User: The target is an antibiotic biosynthesis monooxygenase family protein from Streptomycetaceae: MNEVQNNGATPLAVVAVFRLKGDAAEFEQLLAEQGELMQADAGFRFGILARSAESPDTYVNIAWWRDSVSYLTVVRSYAFASRAMSGIGRLADTRIDRLAALEPDGTLLPADGAEQGLLELAAFDLPEDADRAGFEQRLSGQAASLAARDDVAQVALARSLVRPGGYTALSWRTADGPAADDWPAWAAGQETGRYRVVSVVAPVAV

The starting nanobody, numbered sequentially, is: QVQLVESGGGLVQAGGSLRLSCAASGSLDGALYMGWYRQAPGKQRELVAAINSGGIIVYADSVKGRFTLSRDNAKNTVYLQMNSLKPEDTAVYYCNVNIEANYWGQGTQVTVSS

Advisor: All structures and binding outcomes here are computer predictions, based on how a model scores the interface.

User: The first mutant changes the binder's Y to R at position 33 and N to G at position 102. Y33 rests on target M85, and N102 forms a backbone hydrogen bond with target T94. What happens?

Advisor: Predicted affinity is far lower, and no reliable pose emerges. Losing the aromatic ring or loosening CDR3 with glycine could be responsible. The starting sequence remains the working design.

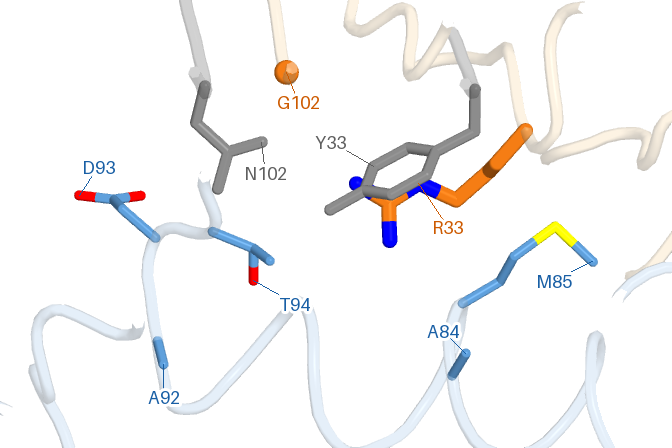
Y33R and N102G near target M85 and T94, with old side chains gray, new ones orange and target residues blue. Each close-up shows one of several predicted models, with close polar atoms joined by dashes; the text counts only contacts that most of the models share.

User: What about I to P at position 51 and S to K at position 53, in CDR2? I51 grazes target M85, and S53 hydrogen-bonds to target R76.

Advisor: This ranks far worse, with no dependable placement, and is dropped. Proline may distort the backbone, or lysine may repel R76.

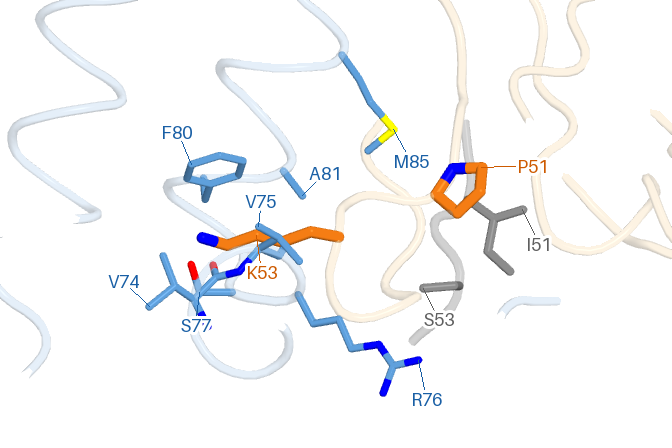
I51P and S53K, overlaid on the earlier pose, near target R76 and M85.

User: And D to N at position 29 with N to E at position 98? D29 in CDR1 has no consistent contact, while N98 in CDR3 brushes target T94.

Advisor: The pair is expected to reduce affinity and is discarded. The pose is uncertain, so contacts cannot explain why.

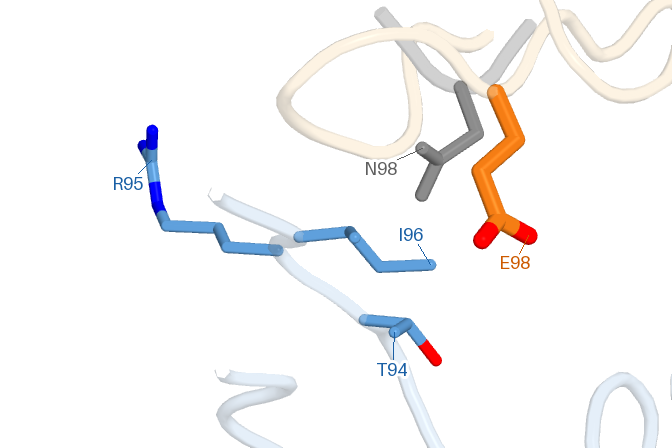
N98E near target T94, R95 and I96.

User: Next is N to T at position 52, where asparagine lightly touches target V75, R76 and A81.

Advisor: Predicted affinity is higher, and this becomes the working design. T52 only skims R76, A81 and M85, but binder Y33 gains a hydrogen bond to the V75 backbone and packing against A81 and A84. Threonine probably helps that tyrosine settle, outweighing contacts lost at binder N102 and W104.

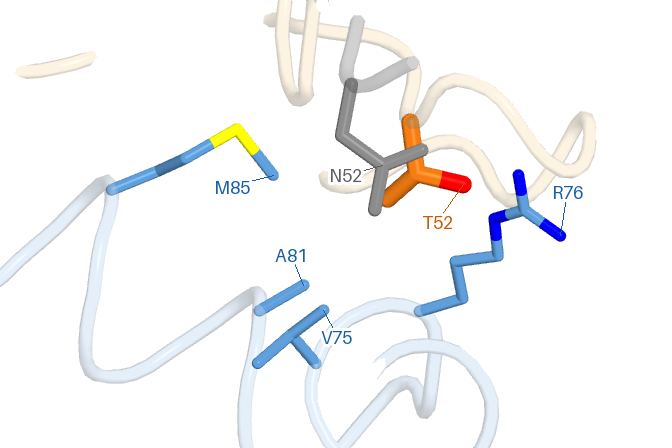
N52T near target V75, R76, A81 and M85.

User: How about G to P at position 54 and I to V at position 56? G54 just reaches target R76, and I56 lies against target Y78.

Advisor: The mutant is inferior by the score and is set aside. P54 meets R76 and V56 still meets Y78, but binder Y33 loses its new contacts. Proline may constrain CDR2 awkwardly, though its effect is not isolated.

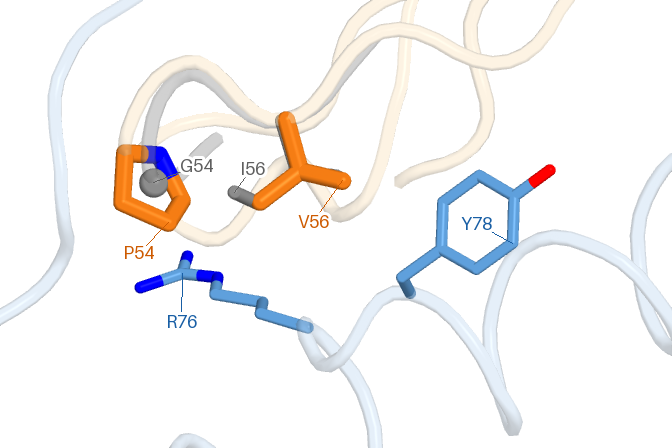
G54P and I56V beside target R76 and Y78.

User: Suppose I to V at position 56 comes with V to I at position 58. I56 contacts target Y78, and V58 contacts Y78, A81, S82 and M85.

Advisor: That ranks better, and both replacements are kept. V56 retains Y78, while I58 covers Y78, A81 and S82, and binder Y37 loses its packing on target G89. The pair may fit the helix more snugly, but the contacts show no clear gain.

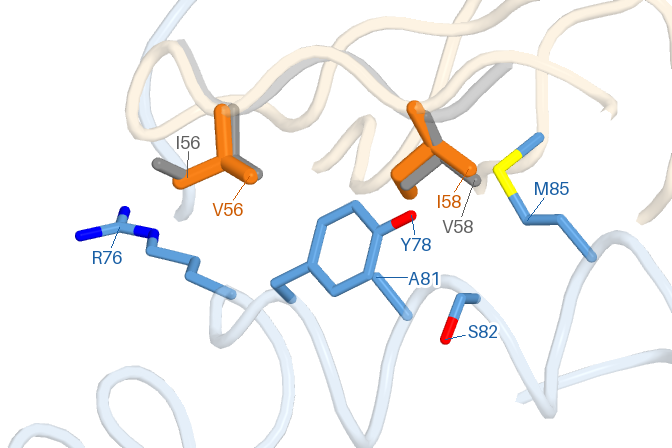
I56V and V58I against target Y78, A81 and S82.

User: What does E to D at position 100 do? The E100 backbone hydrogen-bonds to that of target I96.

Advisor: Predicted affinity is about the same, so E100 stays. Aspartate keeps the bond, which plausibly depends little on side-chain length.

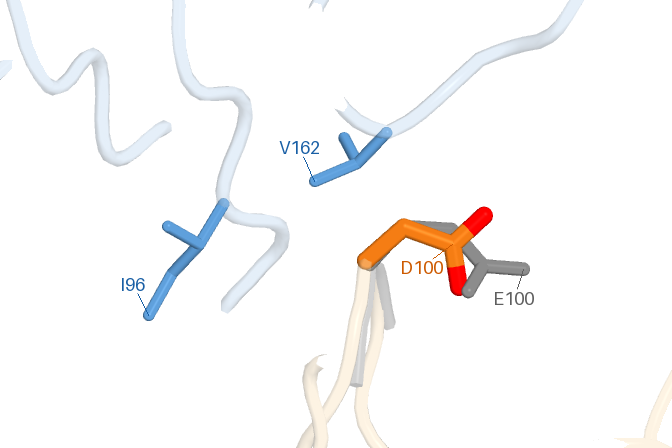
E100D near target I96 and V162.

User: Now take E to D at position 100 together with T to N at position 52. E100 has that backbone bond, and T52 presses on target R76.

Advisor: This is far inferior by the score and is not kept. The pose shifts: N52 hydrogen-bonds to the R76 backbone and binder Y37 regains G89, but binder Y33 loses V75, A81 and A84. Since D100 alone is neutral, asparagine is the likely cause.

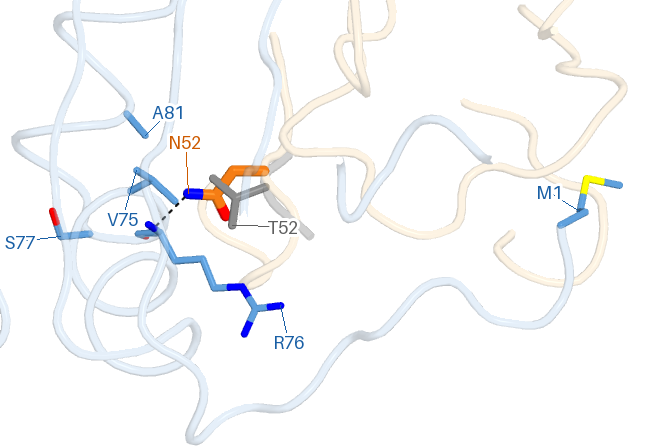
T52N near target V75, R76 and A81.

User: What of I to T at position 51 and G to A at position 54? The old residues make glancing contact with target M1 and R76, respectively.

Advisor: The ranking is essentially unchanged, and the working design stands. T51 has no lasting contact and A54 leans on R76, suggesting these positions tolerate modest changes.

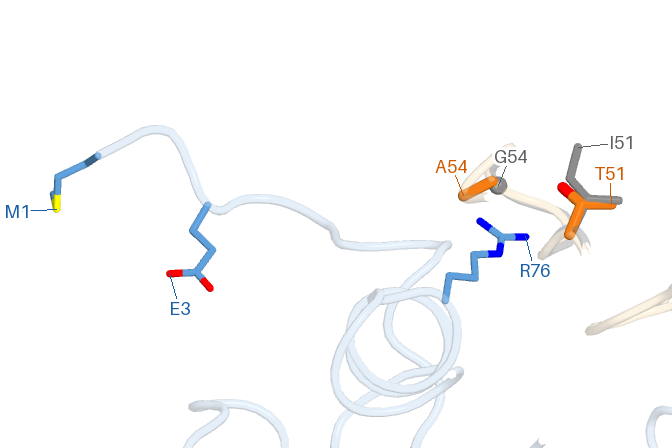
I51T and G54A near target M1, E3 and R76.

User: And L to M at position 32, in CDR1, where leucine sits against target V4?

Advisor: It is expected to reduce affinity, so leucine stays. M32 reaches target L72 and V75, while binder T52 loses its packing on R76. The longer side chain may nudge the neighboring loop out of place.

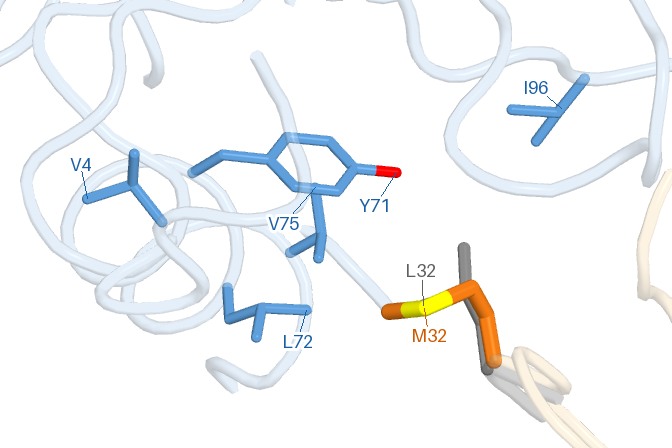
L32M among target V4, L72 and V75.

User: Then I to W at position 58? Isoleucine there contacts target Y78, A81 and S82.

Advisor: Predicted affinity is much lower, with no trustworthy pose, and I58 remains. Tryptophan is probably too bulky for a spot so close to the helix.

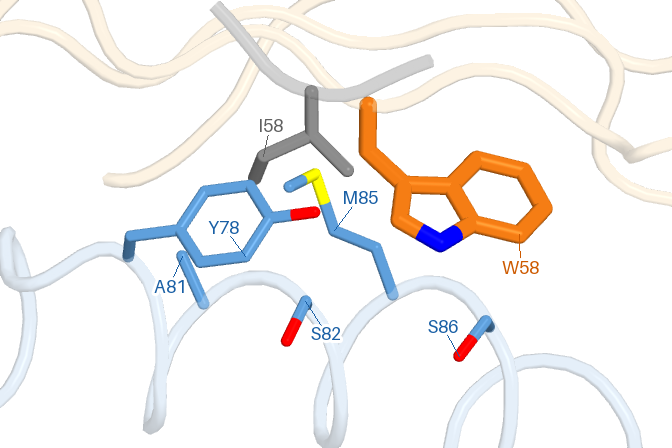
I58W beside target Y78, A81, S82 and M85.

User: How does N to T at position 102 fare? Asparagine hydrogen-bonds to the backbone of target T94.

Advisor: It is superior by the score and joins the working design. T102 keeps that bond, pairs backbone to backbone with T94 and packs against target D93. Binder W104 regains a hydrogen bond to D93, and binder Y37 regains G89. Threonine favors extended backbones, which likely suits pairing with this strand.

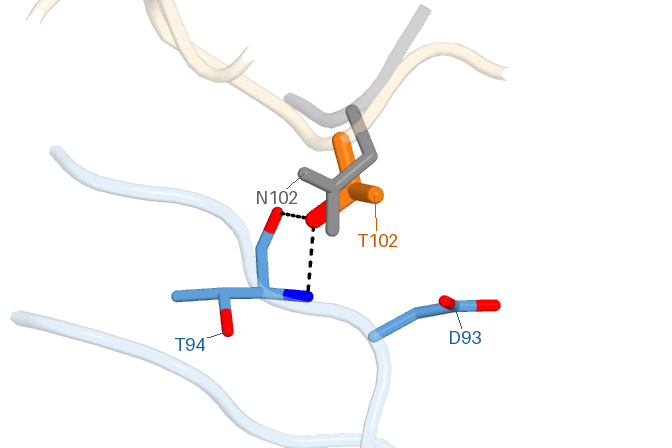
N102T beside target D93 and T94.

User: Consider S to L at position 53 with V to I at position 56. S53 hydrogen-bonds to target R76, and V56 touches target Y78.

Advisor: The mutant ranks far worse and is dropped. I56 keeps Y78, but L53 offers R76 only packing, and binder T52 loses its hold there. The missing hydroxyl is the likelier cause, since earlier designs accommodate I56.

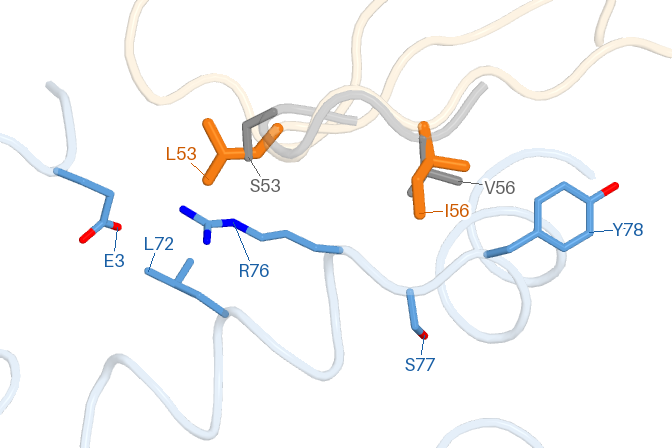
S53L and V56I near target R76 and Y78.

User: What about T to I at position 102? Threonine contacts target D93 and hydrogen-bonds to the T94 backbone.

Advisor: Predicted affinity is lower, so T102 stays. Isoleucine rests on T94 without those bonds, binder W104 loses D93, and binder L32 loses V75. Both side chains are branched, so threonine's hydroxyl or smaller size seems to matter.

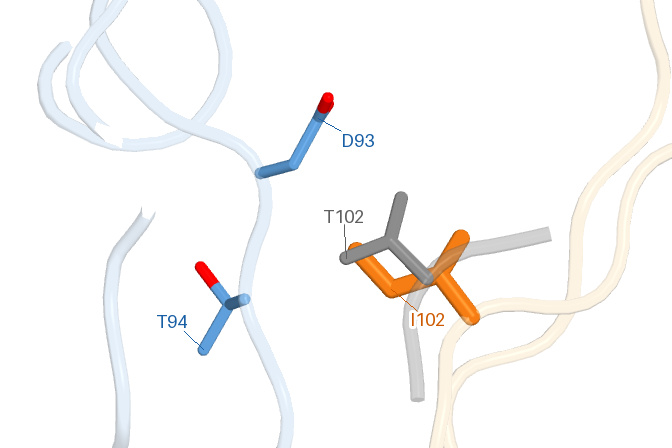
T102I beside target D93 and T94.

User: And V to R at position 56, where valine lies on target Y78?

Advisor: This is expected to reduce affinity sharply and is discarded. R56 still touches Y78, binder R45 bonds to the target's A92 backbone, and binder I58 reaches M85. However, binder Y33 again loses V75, A81 and A84. A long, positive side chain near target R76 may unsettle the fit.

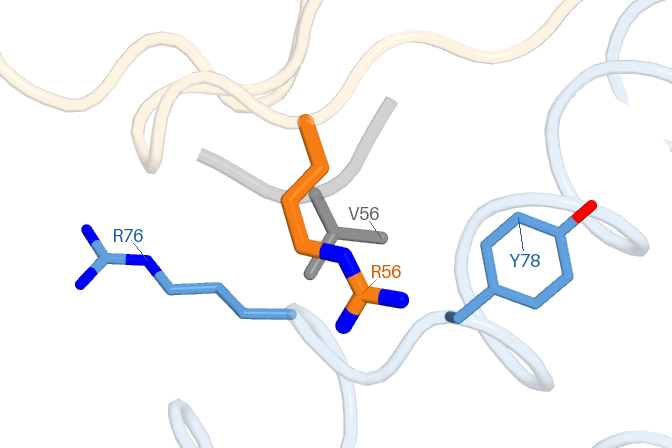
V56R near target R76 and Y78.

User: What happens with V to I at position 56 and N to L at position 98? V56 touches target Y78, and N98 grazes target M85.

Advisor: The mutant ranks better, and both replacements carry forward. I56 keeps Y78, while L98 packs against target T94 and I96. Added nonpolar contact with the strand is a plausible reason, though neither replacement is tested alone on this design.

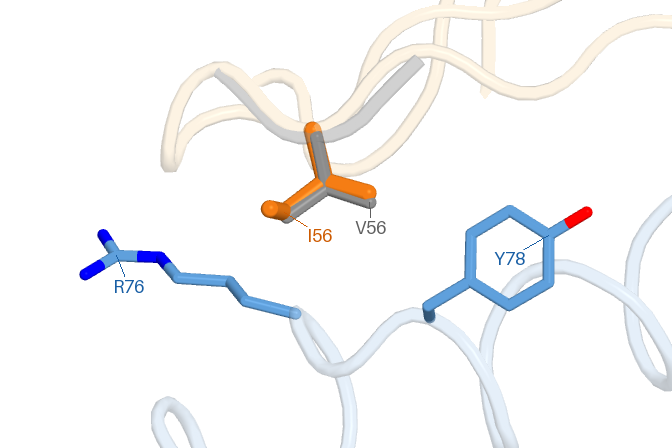
V56I beside target R76 and Y78.

User: Which design is best overall?

Advisor: That last mutant, which ranks far better than the start and has a confidently predicted interface. It differs by T52, I58, L98 and T102, with position 56 back at isoleucine.

Its sequence is: QVQLVESGGGLVQAGGSLRLSCAASGSLDGALYMGWYRQAPGKQRELVAAITSGGIIIYADSVKGRFTLSRDNAKNTVYLQMNSLKPEDTAVYYCNVLIEATYWGQGTQVTVSS

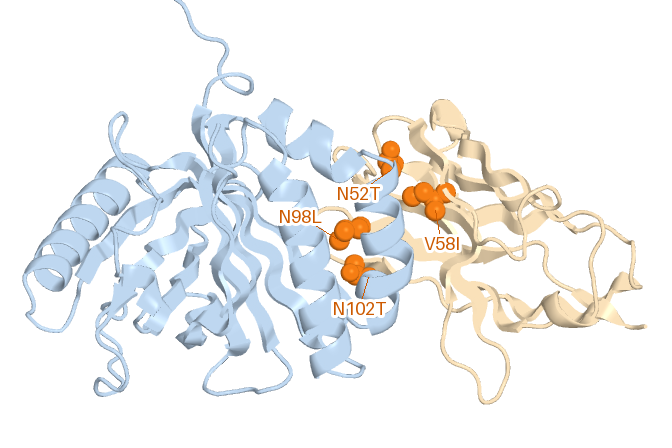
The final complex, with the target pale blue, the binder pale orange and side chains that differ from the start as orange spheres.

User: What does this target want from a binder?

Advisor: The predictions favor gripping both its helical surface and its strand from D93 to I96. On the helices, binder Y33 bonds to the V75 backbone and packs against A81, A84 and M85, with binder Y37, L47 and A50 also surrounding M85. Target R76 suits small hydroxyl-bearing residues at binder positions 52 and 53, while Y78 suits branched nonpolar ones at 56 and 58.

Along the strand, the predictions favor leucine at binder position 98, backbone pairing at 100 and threonine at 102, with W104 bonding to target D93.

They disfavor methionine at 32, asparagine at 52, arginine at 56, tryptophan at 58 and isoleucine at 102. Prolines in CDR2 and larger residues at 53 are also suspect, though seen only in paired replacements. Extra contacts are not expected to help when they dislodge Y33.